# Side-chain substitutions in a minibinder against a ROK family protein

The target was a ROK family protein from a Chloroflexota bacterium, possibly a single domain of it. Its site comprised a largely hydrophobic face of β-strands, bordered by loops and a helix.

Target sequence: MQETKPVLSIDLGGTKIIVAIISDKGQVMAKEYYPTLANEGSQPVISRILSAIGHLISQSNMDSSQLDSISIAAAGAINFEAGLVTASPNLPGWNDVPLRDIVNQRYRVNTFLINDASAAALGEHHFGVGKGGK

Starting binder, 72 residues: NEKEKIREILQRMYRFYLRKQRREKENGKETKKSRRKNRIIIAKLQIYLILLDDFMNSDDDDDFEDFLRLLQ

In silico complex, binder last:
Amino acid sequence: MQETKPVLSIDLGGTKIIVAIISDKGQVMAKEYYPTLANEGSQPVISRILSAIGHLISQSNMDSSQLDSISIAAAGAINFEAGLVTASPNLPGWNDVPLRDIVNQRYRVNTFLINDASAAALGEHHFGVGKGGK
Amino acid sequence: NEKEKIREILQRMYRFYLRKQRREKENGKETKKSRRKNRIIIAKLQIYLILLDDFMNSDDDDDFEDFLRLLQ
Repeated sequence: MQETKPVLSIDLGGTKIIVAIISDKGQVMAKEYYPTLANEGSQPVISRILSAIGHLISQSNMDSSQLDSISIAAAGAINFEAGLVTASPNLPGWNDVPLRDIVNQRYRVNTFLINDASAAALGEHHFGVGKGGK
Repeated sequence: NEKEKIREILQRMYRFYLRKQRREKENGKETKKSRRKNRIIIAKLQIYLILLDDFMNSDDDDDFEDFLRLLQ
């Protein structure tokens, strides 16, 4: 049984976007943080996600063919089967955005879109609380 | 140390679910329900590994304790 390629993981929150490359053994090989700037609407946020993916792959001396998959965990209403992000308080202006297919078409990598409120809440705590509460 | 032990546990779980998903695909046994469940578990493990990586480099044990409560 052969080993598998690493994956690119994205945590899309209302405040921050985390992109990371994770090995098939669970090692975080690379990661970068970006502000979501959700108030700008869906198109600038999507563009930022696409740029973030490309930058992380390039900085890791990889290309997209070396990825097994791209996984997007997004806060908000998700249609898992259709790969859609719908409007939510955390992502205003999103209206059945086909985020899975947008990323898949750009990079030609199997892409998955899920709701991950637990992970998003922890990410908001890590950045939001630390900023204001320290 | 405790942080390293938790990371090893999460990594072991991550490898397990990756193999499980792959076997189900290769054997033609993947259902819509199993695919969704596996993707959710794998994605949560990915996020936990990313966040724990931040805590491995941090001196703030309070943030680590908050992370541990989320794993509940």

Binder helix 2 lay across the strands, helix 1 met the target loop around G26, and helix 3 lay near target L122. All structures and binding outcomes here were computed, and none was tested experimentally. Each variant was made from the best design so far, called the baseline, and every substituted residue belongs to the binder.

## Y14→K/L70→T

Y14 in helix 1 rested on target I22, D24 and G26, and L70 in helix 3 on target S118 and L122. The substitutions were predicted to leave binding essentially unchanged and were not kept. In a different pose, K14 hydrogen-bonded to the target G26 backbone, perhaps offsetting lost packing, while T70 only grazed target A120.

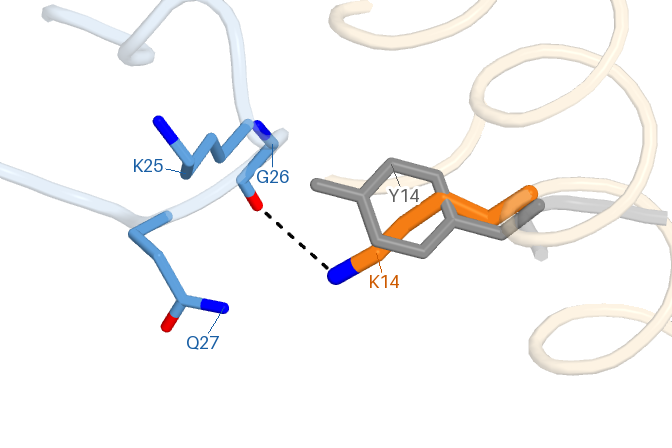
Y14→K near target K25, G26 and Q27, with the old binder laid onto the new pose (old side chain gray, new orange, target residues blue). The close-ups each come from a single predicted structure, whose polar contacts are dashed; the text follows the consensus of the predictions, so the two can differ.

## Q11→D/R22→E/R36→Y/F55→E

Q11 hydrogen-bonded to the target G26 backbone, R22 brushed target T4, R36 met target F80 and E81, and F55 touched target H126. Per the model, the substitutions probably impaired recognition severely. No reliable pose emerged, so the cause could not be located.

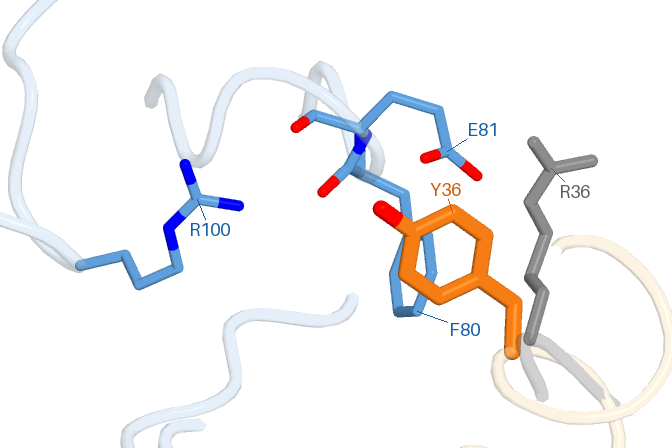
R36→Y, laid onto the earlier pose, near target F80, E81 and R100.

## L18→A/D54→E

L18 leaned on target D24, while D54 in helix 2 formed a salt bridge with target K31 and a hydrogen bond with target Y33. Following these substitutions, predicted binding was reduced. E54 kept both polar interactions, whereas A18 lost steady contact. Truncating the leucine was the simpler explanation, although the longer glutamate may also have carried a cost.

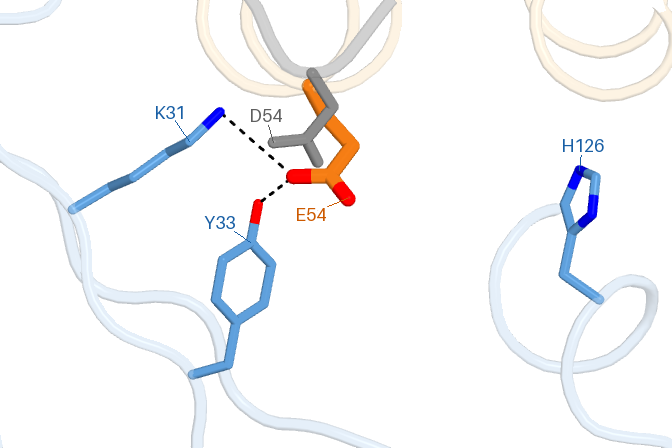
D54→E beside target K31, Y33 and H126.

## Y14→N/K32→H/R39→I/D53→F

Y14 covered the target's G26 loop, K32 grazed target E81, R39 lay against target F80 and F112, and D53 met target V28 and K31. For this variant, the modelled strength of binding shrank sharply. The binder could not be placed with confidence; losing both aromatic packing and the D53 salt bridge may have contributed.

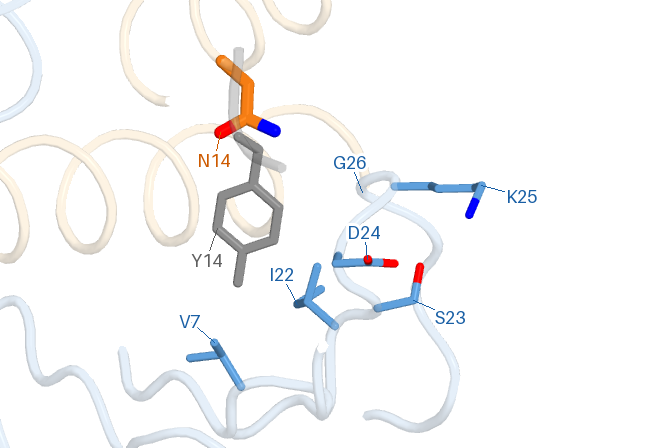
Y14→N near target I22, D24 and G26.

## R35→D/R39→Q

In helix 2, R35 skimmed target F80, E81 and F112, and R39 rested on both phenylalanines. Predicted affinity was roughly retained from the baseline, which stayed in place. D35 made no steady contact, and Q39 kept only target F112. The pose shifted, and new packing, including binder L45 against target L122, may have balanced the contacts lost.

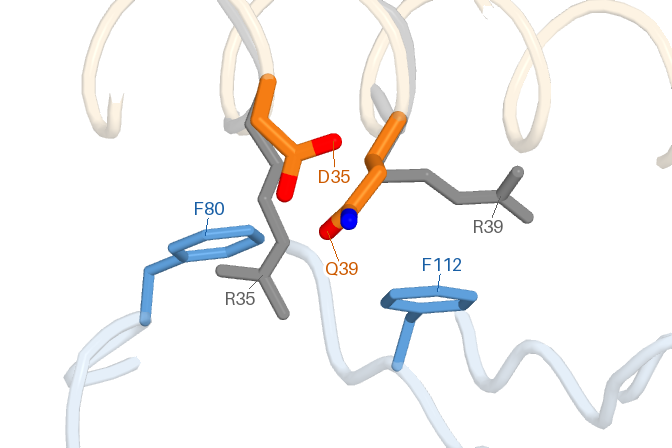
R35→D/R39→Q near target F80 and F112, with the old binder laid onto the new pose.

## Q11→V/K32→M/L49→V/L51→P

Q11 and L49 both contacted target G26, K32 lay near target E81, and L51 touched target L122. One would expect this variant to bind far more weakly than the baseline. It had no dependable pose. Proline plausibly disrupted helix 2, and valine cannot make glutamine's side-chain hydrogen bond, but neither effect was isolated.

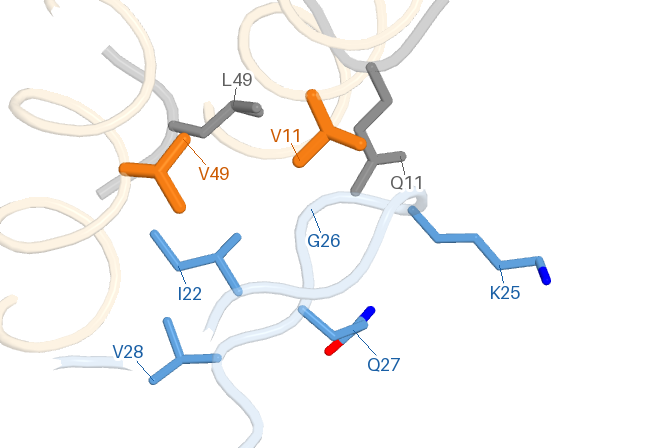
Q11→V/L49→V around target I22, G26 and V28.

## R36→F/R39→F/A43→L/I50→N

Both arginines lay against target F80, A43 against target I114, and I50 against target A20 and I22. These helix 2 substitutions greatly weakened predicted binding and left the pose uncertain. Polar asparagine probably suited the hydrophobic strands poorly, and leucine may have crowded the space alanine had occupied.

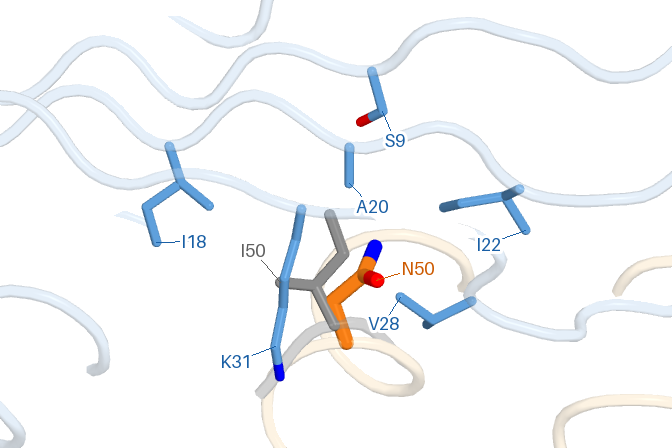
I50→N, laid onto the earlier pose, among target I18, A20 and I22.

## R36→L/D53→I

R36 formed a salt bridge with target E81, and D53 another with target K31. According to the model, the pair of substitutions probably impaired recognition substantially. L36 still touched target F80 and I53 target V28, but both bridges were gone. Hydrophobic contact apparently could not replace charge pairing at one or both positions.

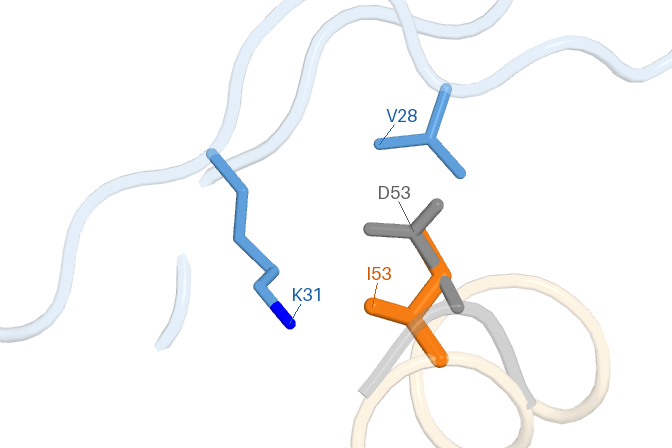
D53→I beside target V28 and K31.

## M13→E/A43→T

M13 in helix 1 had no steady partner, while A43 in helix 2 sat on target I114. Following the substitutions, computed binding was enhanced, and this variant became the baseline. T43 still met target I114, E13 stayed out of contact, and binder R39 lost target F80. The contacts did not explain the gain, though threonine may have filled the space over the strands better.

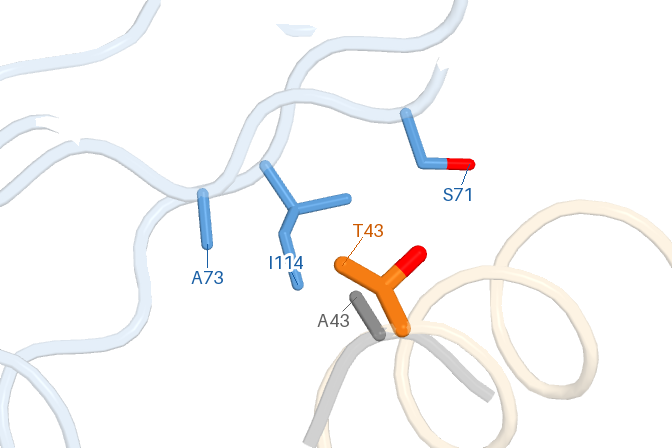
A43→T near target S71, A73 and I114.

## Y14→L/K44→R/D53→E/F67→I

Y14 touched target D24 and G26, K44 target D116, D53 target V28 and K31, and F67 target L122. For this variant, the predicted strength of binding fell steeply. E53 preserved the salt bridge and R44 reached target I114, but L14 only skimmed the loop and I67 lost contact, while binder L51 and F55 lost packing. Poorer packing thus seemed a likelier cause than lost charge.

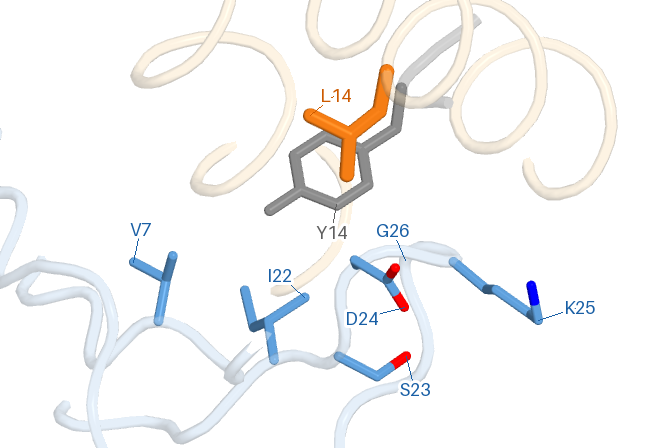
Y14→L near target S23, D24 and G26.

## K32→E/R36→E/K44→L/D54→Y

In this baseline K32 paired with target E81, R36 touched target F80, K44 met target D116, and D54 engaged target K31 and Y33. Predicted affinity diminished versus the baseline. L44 found target I114 and Y54 lay against target K16, I18 and Y33, but the salt bridges from positions 32 and 54 disappeared, and E36 sat near the like-charged target E81. The electrostatic cost probably outweighed the new packing.

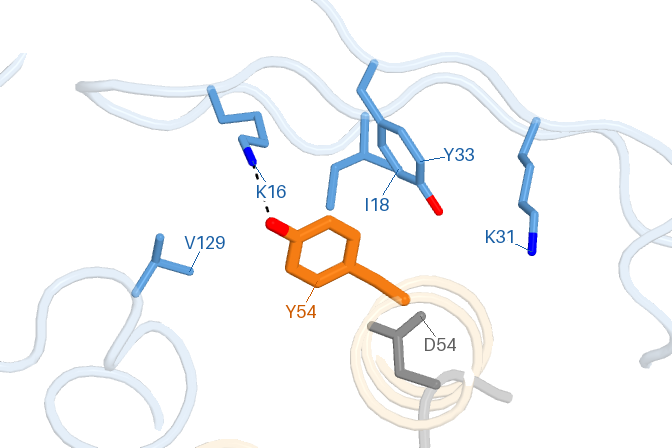
D54→Y among target K16, I18, K31 and Y33.

## Q11→R/D54→Q/F55→Y/D66→S

Q11 bonded to target G26, D54 to target K31 and Y33, and D66 to target H125, while F55 touched target H126. This variant would be expected to bind more weakly than the baseline. In a shifted pose, R11 and Q54 preserved their hydrogen bonds. The lost salt bridge to target K31, or the disengagement of Y55 and S66, may explain the decline.

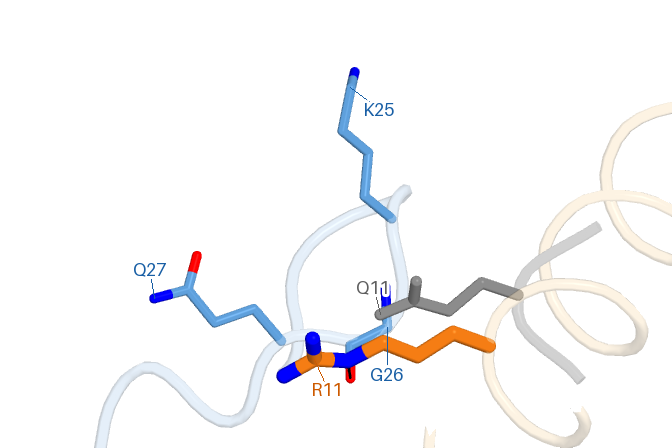
Q11→R beside target K25, G26 and Q27.

## D53→F/D63→K

D53 paired with target K31, and D63 in helix 3 hydrogen-bonded to target H126. Replacing both greatly weakened modelled binding, and no credible pose remained. A bulky, uncharged ring facing the target lysine was a plausible cause, although the charge reversal at position 63 could not be excluded.

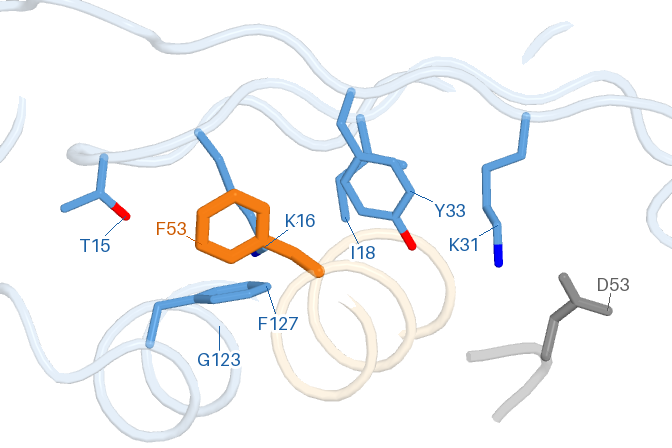
D53→F, laid onto the earlier pose, near target I18, K31 and Y33.

## L18→V/Y48→R/I50→E/F67→Y

L18 touched target D24, Y48 grazed target S118, I50 nestled among target I18, A20 and I22, and F67 met target L122. Per the model, recognition was probably much impaired. The pose was unresolved, but burying glutamate among hydrophobic side chains would likely be costly, echoing the variant that carried I50→N.

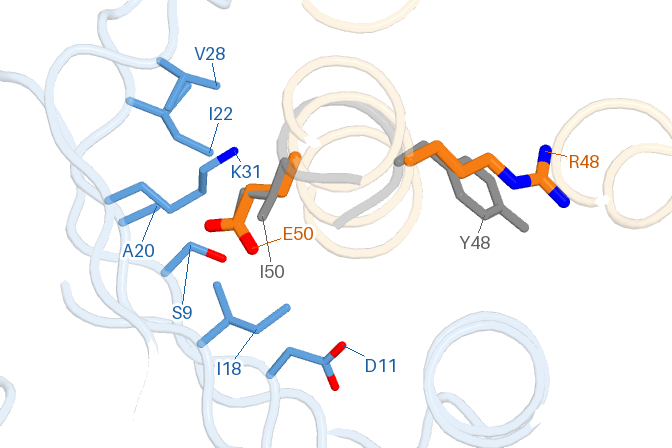
Y48→R/I50→E, laid onto the earlier pose, near target D11, I18, A20 and I22.

## Q11→Y/Y14→L

Q11 hydrogen-bonded to the target G26 backbone, and Y14 rested on target D24 and G26. Following the substitutions, predicted binding was greatly reduced, with no trustworthy pose. Both changes faced the same loop, suggesting that the fit of helix 1 there mattered to the whole interface.

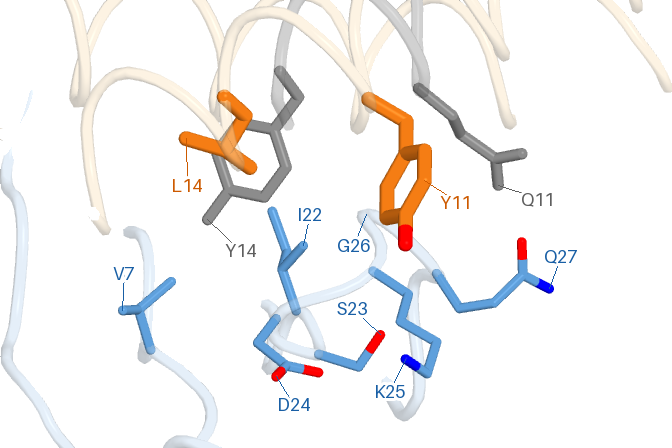
Q11→Y/Y14→L along target D24, K25, G26 and Q27.

## I9→R/R39→Q/K44→R/D63→S

I9 had no steady contact, R39 touched target F112, K44 touched target D116, and D63 bonded to target H126. For this variant, the computed strength of binding grew, and it became the baseline. Q39 kept target F112, R44 only brushed target I114, and neither R9 nor S63 held a partner. These contacts offered no clear explanation, and no single substitution could be credited.

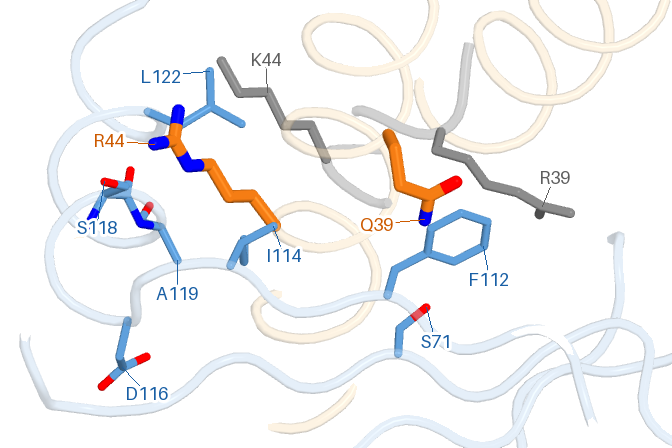
R39→Q/K44→R near target F112, I114 and D116.

## L51→R/L71→I

L51 now only grazed target D11 and I18, and L71 in helix 3 made no lasting contact. Predicted affinity stayed about level with the baseline, so neither substitution was kept. R51 formed salt bridges with target D11 and D116, while I71 remained unengaged. The pose shifted and binder Q46 and I50 each lost an interaction, possibly cancelling the benefit.

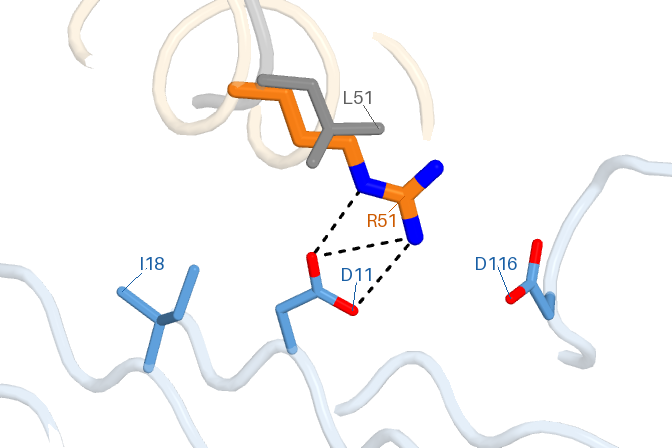
L51→R among target D11, I18 and D116.

## R9→Y/R22→A/R44→L/Q46→R

R9 had no partner, R22 hydrogen-bonded to target T4, and R44 skimmed target I114. Q46 lay on target V7, S9 and I22 and hydrogen-bonded to target S71. One would expect this variant to bind much more weakly than the baseline. The pose shifted and both hydrogen bonds vanished, with Y9 and L44 making little or no contact. Arginine may have been too long and too highly charged for position 46, though it was not tested alone.

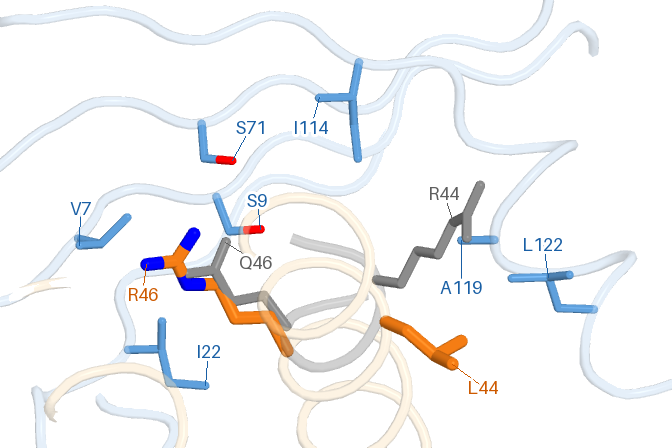
R44→L/Q46→R near target V7, I22, S71 and A119.

## The resulting design

The best design carried I9→R/M13→E/R39→Q/A43→T/K44→R/D63→S. It was predicted to bind far better than the starting binder, through a confidently modelled interface.

Final sequence: NEKEKIRERLQREYRFYLRKQRREKENGKETKKSRRKNQIIITRLQIYLILLDDFMNSDDDDSFEDFLRLLQ

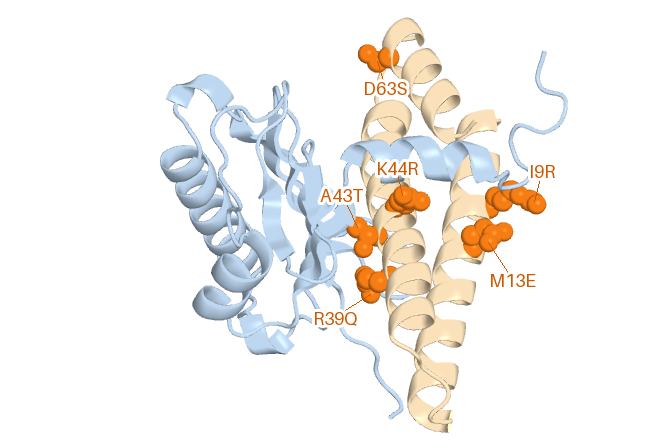
The final complex, with the target pale blue, the binder pale orange and the side chains that differ from the start as orange spheres.

## What the target asks of a binder

The predictions favored a helix laid across the target's strands, with hydrophobic I40, I47 and I50 on its contact face and I50 seated among target I18, A20 and I22. Neutral polar residues completed that face: compact T43 against target S71 and I114, Q46 hydrogen-bonded to target S71, and Q39 on target F112. Toward its ends, the favored designs kept D53 and D54 paired with target K31, and R36 against target F80.

Helix 1 held the target's G26 loop through Q11, Y14, R15 and L18. A hydrogen-bond donor reaching the backbone appeared useful at position 11, as did tyrosine at 14, although lysine there was tolerated in another pose.

The predictions disfavored variants with polar or charged residues at 50, hydrophobic residues at 53, arginine at 46, proline within helix 2, an acid beside target E81, or reduced packing on the loop. Because substitutions always came in groups, these preferences remain inferences about individual positions.